# Side-chain changes in a minibinder against UPF0102 protein L21SP5_01635

Target, UPF0102 protein L21SP5_01635 from Bacteroidota: MSQHSETGKWGEALAVDFFAKKKFKIEATNWHWHNKEIDLIVSNQREIIFVEVKTRTAGVLAKPEEALTRAKQKHLLQAANAYIIDHDINKEARFDVITIWINGKQHNLKHTPNAFGPQW

Starting minibinder, 71 residues: MSKLEKLKELVKFLSKRMPKGNYKFIMLVYYAEFASEDDLPQLKKNLKKQESYFEKYKKEYKELYDEIFKQ

In silico complex, binder last:
């Protein structure tokens, strides 16, 4: 429990750093709408990106990155639509996944742009 | 047709008539593709909030819209 919470926080911080280094503005972290959450929201002049952060730890069987489940995609869409309306967003929206594998003090990060979403 | 199915039909009809670059409406159309019956209240709310964008087609969609929003 405690180790998973620390790992998740570290994974989220790594994802924030990843997008900040790419000159994206960090709009929100752990944004909640009803019982749904978006891990990370970033933007630039052209796009707003809703980011799911997946963190894996050593001692868990590592599997190839799989596409988000239909249910998870729906939850992200519900929350993202609420965010877009609440903030009057007039940009293309994108859904990305950041996958982080943590092994002790080391990590690997994979960015999957456009993991799902409409064609604009 | 259920109200959800009518809503999906309405958003599909409107998507072919909306100008390109209406990002909010495109997101609504995409959300509708994933929707189930328990999403209907939120979808109706989102559609109504965007009514100004498609009001000029009112004669074409009014019957279907009224069926979706009927109590």
């Amino acid at each position: 429990m405690s180790q998973h919470s620390e790992t998740g926080k570290w994974g989220e911080a790594l994802a924030v750093d990843f997008f900040a280094k790419k000159k994206f503005k960090i709009e929100a972290t752990n944004w909640h709408w009803h019982n749904k959450e978006i891990d990370l929201i970033v933007s630039n002049q052209r796009e707003i990106i809703f980011v799911e952060v997946k963190t894996r730890t050593a001692g868990v069987l590592a599997k190839p990155e799989e596409a988000l489940t239909r249910a998870k995609q729906k939850h992200l869409l519900q929350a993202a639509n609420a965010y877009i309306i609440d903030h009057d967003i007039n940009k293309e929206a994108r859904f990305d996944v950041i996958t982080i594998w943590i092994n002790g003090k080391q990590h690997n990060l994979k960015h999957t742009p456009n993991a799902f979403g409409p064609q604009w | 047709m259920s109200k959800l199915e009518k809503l999906k039909e309405l958003v599909k009809f409107l998507s072919k008539r909306m100008p390109k670059g209406n990002y909010k409406f495109i997101m609504l159309v995409y959300y509708a593709e994933f929707a189930s019956e328990d999403d209907l209240p939120q979808l109706k709310k989102n559609l109504k909030k965007q009514e100004s964008y498609f009001e000029k087609y009112k004669k074409e969609y009014k019957e279907l819209y009224d069926e979706i929003f009927k109590q």

The binder's second helix lay across a largely hydrophobic target surface that included Leu77, Ile84, Phe95, Phe116, Pro118 and Trp120. Its third helix reached target Trp33 and Ile85, and salt bridges to target Lys74 and Asp88 flanked the site. All structures and binding effects described here were computed, not measured at the bench. Each candidate was built on the incumbent, the best design up to that point.

## 1. Y23W+E33W

Y23W+E33W was predicted to bind worse than the starting design. Binder Tyr23, in helix 2, had rested against target Asn90, Lys91, Glu92 and Trp120, whereas binder Glu33 had no stable partner. The candidate could not be placed reliably on the target, and neither tryptophan could be blamed alone.

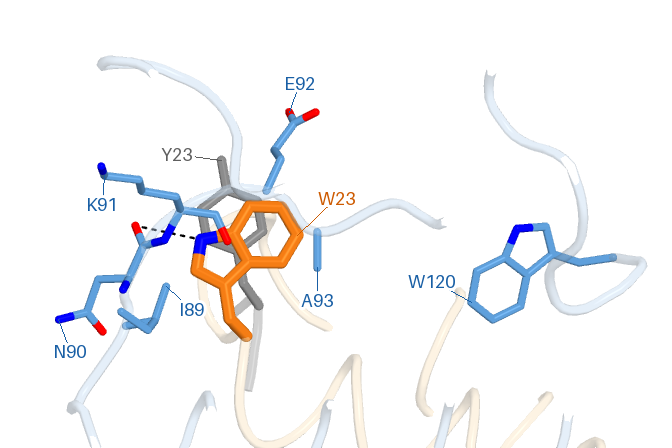
Y23W, with the old side chain in gray, the new one in orange and target residues, including Asn90, Lys91, Glu92 and Trp120, in blue. Dashes in these pictures mark polar contacts in a single prediction; the text goes by what most predictions agree on, which may be fewer bonds.

## 2. Q50L

With Q50L, the design was predicted to bind far better. Binder Gln50, in helix 3, had made no lasting contact, but leucine settled against target Ile85, probably helping to bury that hydrophobic side chain. Binder Lys24 also gained contact with target Ile84, and binder Lys49 formed a salt bridge with target Asp86. This candidate became the incumbent.

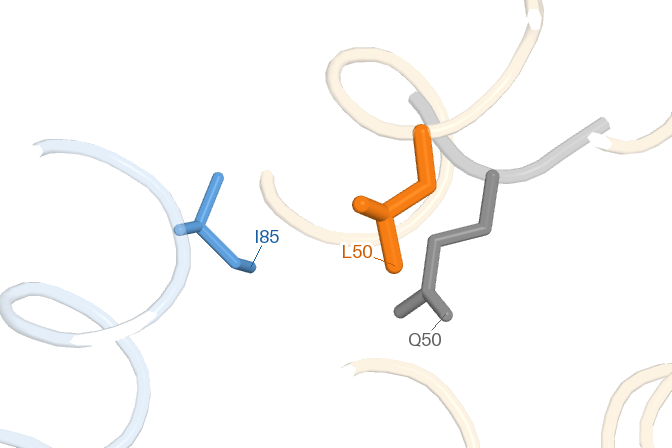
Q50L beside target Ile85.

## 3. Y31W

Y31W was predicted to be very damaging. In helix 2, binder Tyr31 had touched target Leu77, Gln78 and Asn81. Tryptophan no longer reached Leu77, and binder Phe34 lost target Gln73. The larger ring may have fitted poorly against this target helix.

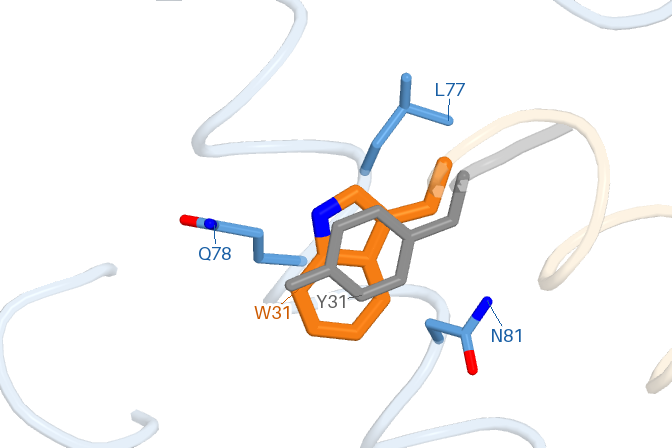
Y31W with target Leu77, Gln78 and Asn81.

## 4. Y53F

The Y53F candidate was predicted to bind far worse than the incumbent. Binder Tyr53, in helix 3, had only grazed target Asp88, and phenylalanine found no steady partner. The hydroxyl may have offered the carboxylate a polar interaction, although so faint a contact did not explain the size of the loss.

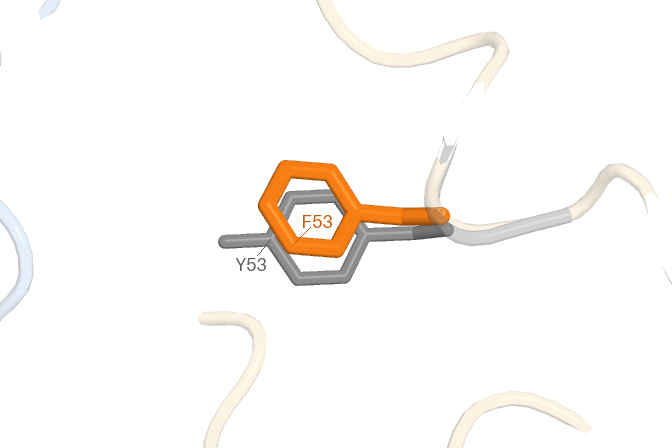
Y53F, with the old binder laid onto the new pose and no target residue close enough to draw.

## 5. S36E+Q42L

Together, S36E+Q42L were predicted to be strongly damaging. Binder Ser36, in a loop, had brushed target Lys74, and glutamate turned that into a salt bridge. In helix 3, binder Leu42 kept glutamine's contact with target Trp33 and added target Gln78. Binder Lys24 gained target Ile85, while binder Met27 lost its backbone hydrogen bond to target Asn81. Being mostly gains, these contacts left the result unexplained.

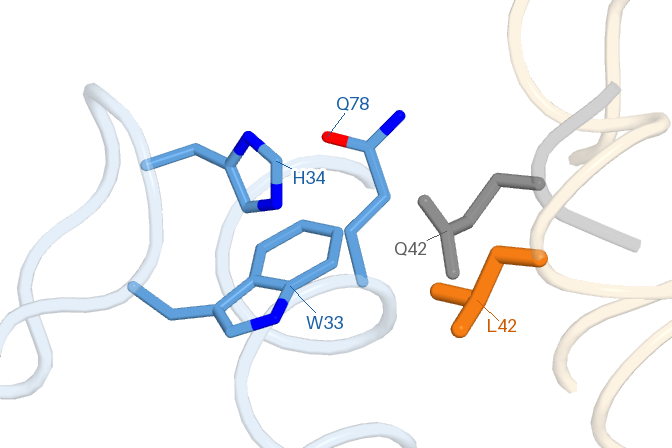
Q42L among target Trp33, His34 and Gln78.

## 6. Y23G+K49M

Y23G+K49M was predicted to bind worse. Binder Gly23 traded the ring's packing for a backbone hydrogen bond with target Lys91, and binder Gly21 and Asn22 gained hydrogen bonds to target Glu92 and Asn90, respectively. Binder Met49 stayed on target Ile85 but could not keep lysine's salt bridge to target Asp86.

Binder Ile26 also lost target Trp120, and binder Met27 lost target Ala93 and Asn81. The new hydrogen bonds apparently did not repay the combined losses.

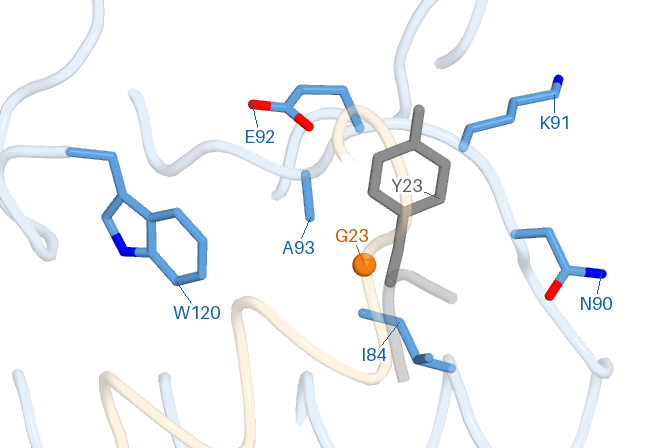
Y23G with target residues including Asn90, Lys91, Glu92 and Trp120.

## 7. L50M

The change L50M was predicted to be damaging. Methionine at binder position 50 met target Ile85 just as leucine had, so the contacts did not separate them. Leucine's branched, less flexible side chain may have fitted more snugly.

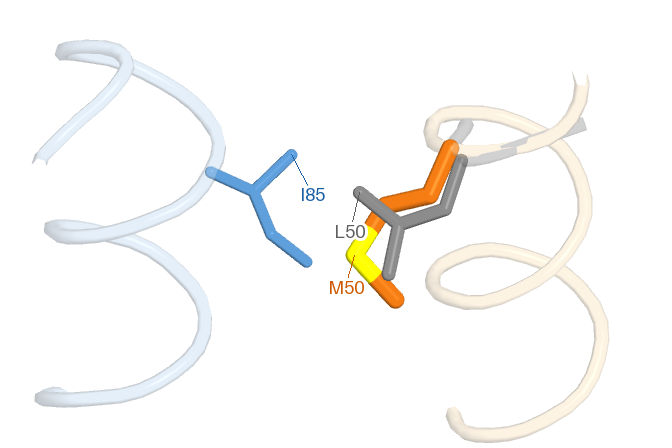
L50M next to target Ile85.

## 8. L50F

Carrying L50F, the design was predicted to bind far worse. Binder Leu50 had leaned on target Ile85, but phenylalanine yielded no dependable model of the complex. Taken with methionine, this suggested that shape mattered here as well as hydrophobicity.

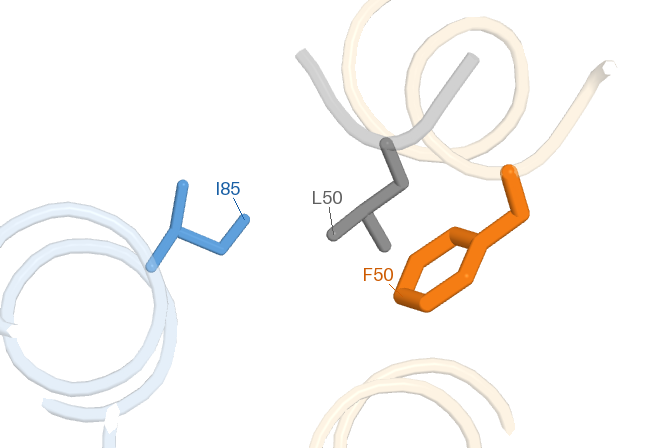
L50F shown with target Ile85.

## 9. Y31H

Y31H was predicted to be severely damaging. Binder Tyr31 had lain along target Leu77, Gln78 and Asn81, while the histidine candidate's position was too uncertain to assign contacts. Since a smaller, more polar ring and a larger one both fared badly, tyrosine seemed well matched to this surface.

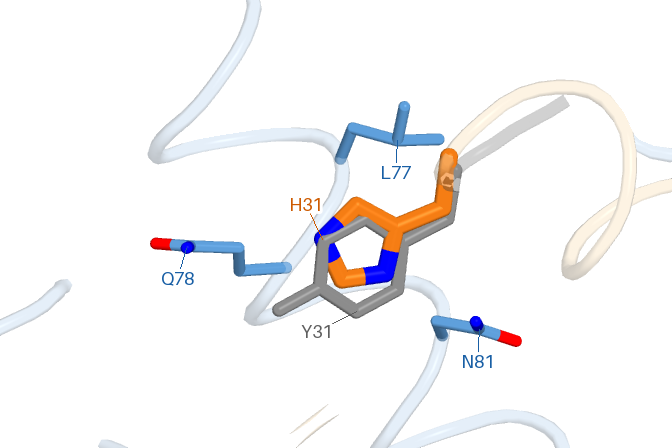
Y31H alongside target Leu77, Gln78 and Asn81.

## 10. Y23R

For Y23R, the prediction was much worse binding. Binder Tyr23 had spanned target Asn90, Lys91, Glu92 and Trp120, and no trustworthy arrangement emerged with arginine. A flexible, charged side chain was plausibly a poor substitute for the aromatic ring.

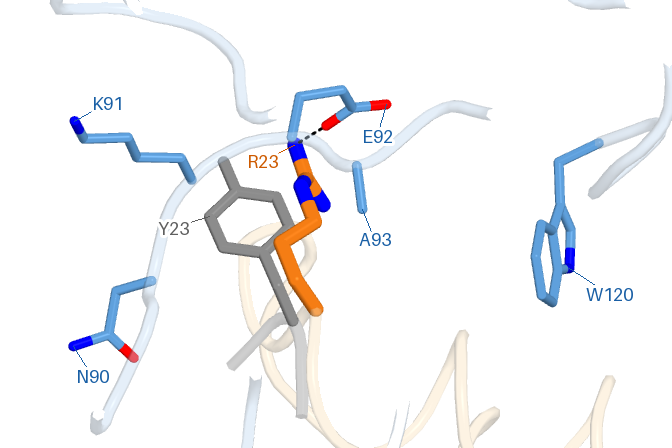
Y23R with target Asn90, Lys91, Glu92, Ala93 and Trp120.

## 11. K24L+L50F

The pair K24L+L50F was predicted to bind far worse. Binder Lys24, in helix 2, had touched target Ile84, formed a salt bridge with target Asp88 and donated a hydrogen bond to target Asn90. Leucine's side chain could supply neither polar interaction, and the complex could not be modelled with confidence. L50F, facing target Ile85, had already fared very badly alone, so the cost of K24L remained unknown.

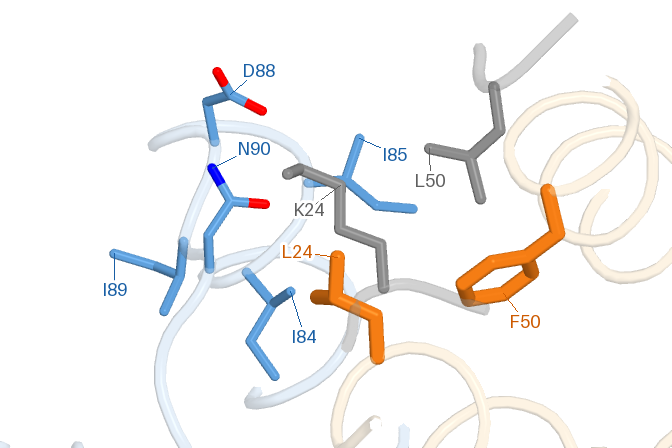
K24L+L50F with target Ile84, Ile85, Asp88, Ile89 and Asn90.

## 12. K20R+Y23F

K20R+Y23F was predicted to be damaging. Binder loop position 20 had no regular partner as lysine or arginine. Binder Phe23 retained target Lys91, Glu92 and Trp120 but lost Asn90. That hinted at a role for the tyrosine hydroxyl, though the changes were not tested separately.

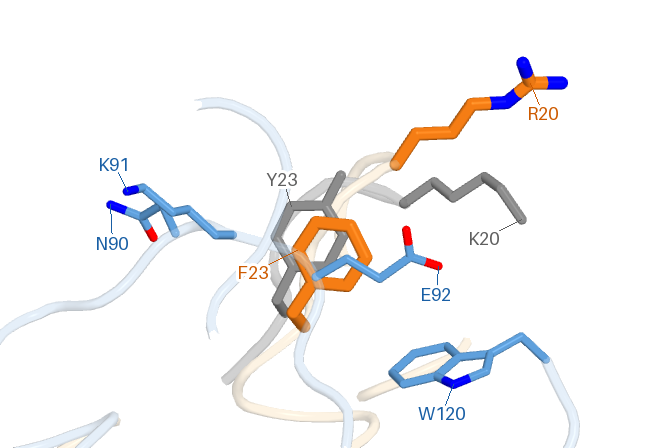
K20R+Y23F with target Asn90, Lys91, Glu92 and Trp120.

## 13. L28I

The L28I candidate was predicted to bind much worse. Binder Leu28, in helix 2, had skimmed target Asn81, and isoleucine lightly touched both that residue and target Ile85. Next door, binder Met27 lost target Pro118 and Trp120. Branching close to the backbone may have shifted how the helix sat.

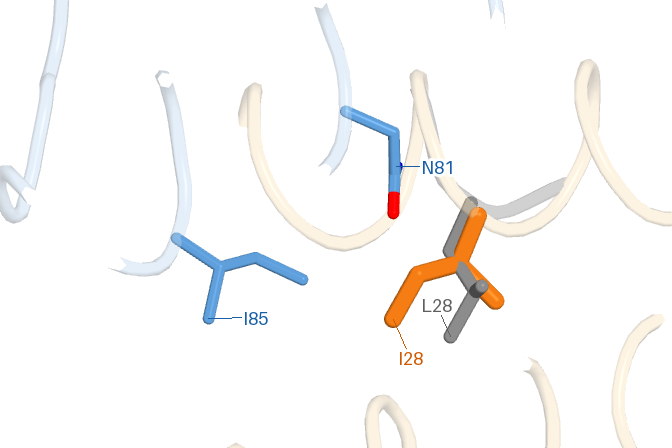
L28I near target Asn81 and Ile85.

## 14. Y30I

Y30I was predicted to be highly damaging. Binder Tyr30, in helix 2, had covered target Leu77, Phe116, Gly117 and Pro118 and formed a hydrogen bond with the Gly117 backbone. Isoleucine kept Leu77 and Pro118 and reached target Trp120, but gave up the rest. Binder Ile26 and Met27 both lost target Pro118, and binder Tyr23 lost target Asn90, suggesting that Tyr30 had helped seat the whole helix.

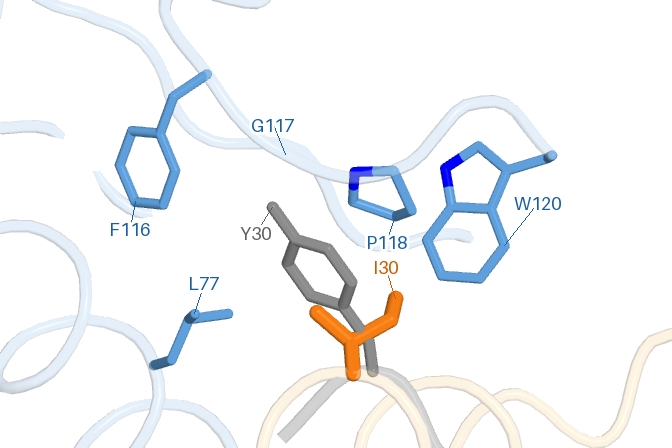
Y30I among target Leu77, Phe116, Gly117, Pro118 and Trp120.

## 15. D39T

With D39T, binding was predicted to be far worse. Binder Asp39, in helix 3, had held target Lys74 in a salt bridge and target Gln78 in a hydrogen bond. The candidate had no reliable bound orientation. Threonine, being neutral, presumably removed an electrostatic anchor.

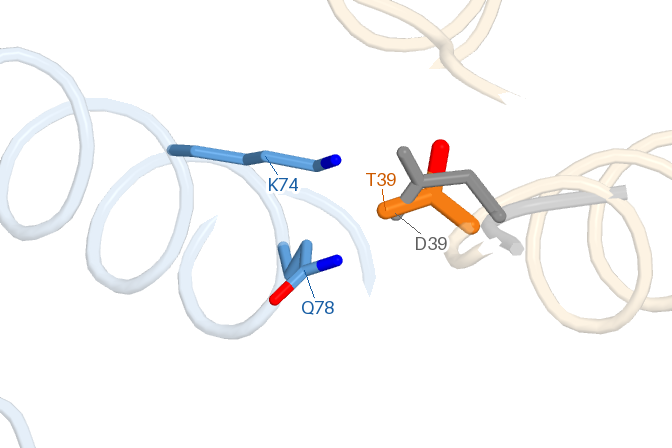
D39T, laid onto the earlier design's pose, with target Lys74 and Gln78.

## 16. I26V

I26V was predicted to be tolerated, with binding about unchanged. In helix 2, binder Val26 touched target Pro118 and Trp120 as isoleucine had, so the extra carbon appeared dispensable. The incumbent kept its place.

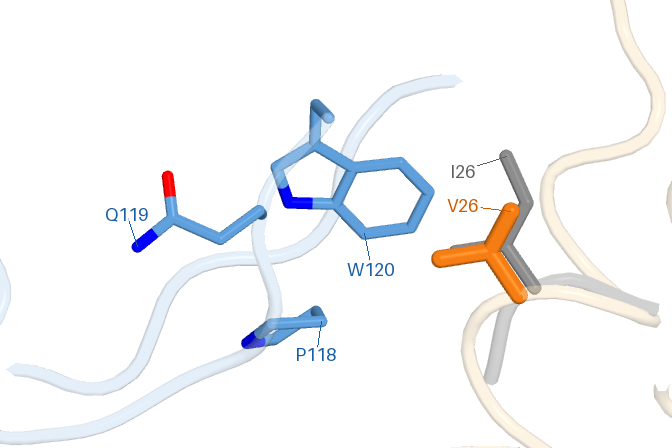
I26V beside target Pro118, Gln119 and Trp120.

## 17. S36T+N46D

S36T+N46D was predicted to be advantageous and became the incumbent. Binder Thr36, like serine, made only glancing contact with target Lys74. In helix 3, binder Asp46 kept asparagine's contact with target Ile85 and added a hydrogen bond to target Asn81. Meanwhile, binder Met27 lost its backbone hydrogen bond to Asn81 and its contact with target Ala93. The carboxylate may have been a better partner for the Asn81 amide, but neither change was tested alone.

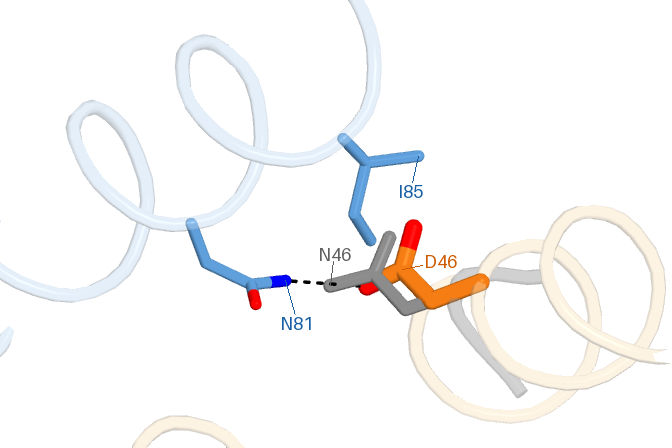
N46D with target Asn81 and Ile85.

## The resulting design and what the target wants

The best design overall carried S36T+N46D+Q50L. It was predicted to bind far better than the start, and its interface was modelled with confidence.

Final sequence: MSKLEKLKELVKFLSKRMPKGNYKFIMLVYYAEFATEDDLPQLKKDLKKLESYFEKYKKEYKELYDEIFKQ

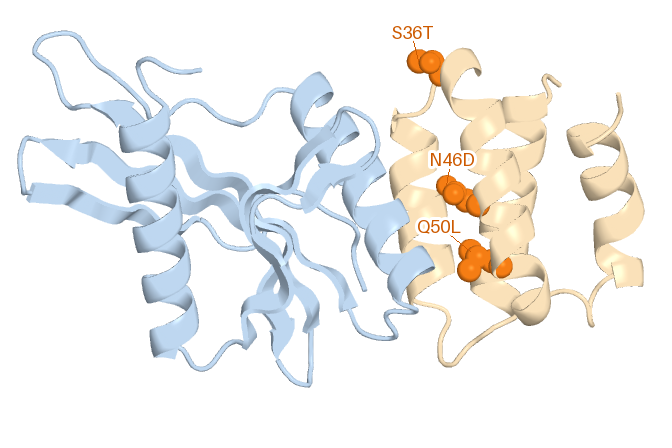
The whole final complex, with the target in pale blue, the binder in pale orange and side chains that differ from the start as orange spheres.

On binder helix 2, the predictions favored tyrosines at 23, 30 and 31, whose rings met the target around Trp120, Pro118 and Gln78, respectively. Binder position 26 accepted either isoleucine or valine. Binder Met27 and Phe34 supplied further hydrophobic packing but were never varied.

On helix 3, the clearest predicted gain came from leucine at 50 against target Ile85, where it outperformed glutamine, methionine and phenylalanine. The predictions also favored aspartate at 39 facing target Lys74, and tyrosine at 53, which formed a hydrogen bond with target Asp88 in the final model. Aspartate at 46 was favored in combination with threonine at loop position 36. Binder Lys24 and Lys49 complemented target Asp88 and Asp86, though their individual worth was not isolated.

The predictions argued against resizing the ring at binder position 31, or introducing arginine at 23, isoleucine at 28 or 30, threonine at 39, or phenylalanine at 50 or 53. Added contacts alone were no assurance of better predicted binding, as S36E+Q42L showed. The favored binder kept its tyrosines and flanking salt bridges while covering target Ile85 with a compact aliphatic side chain.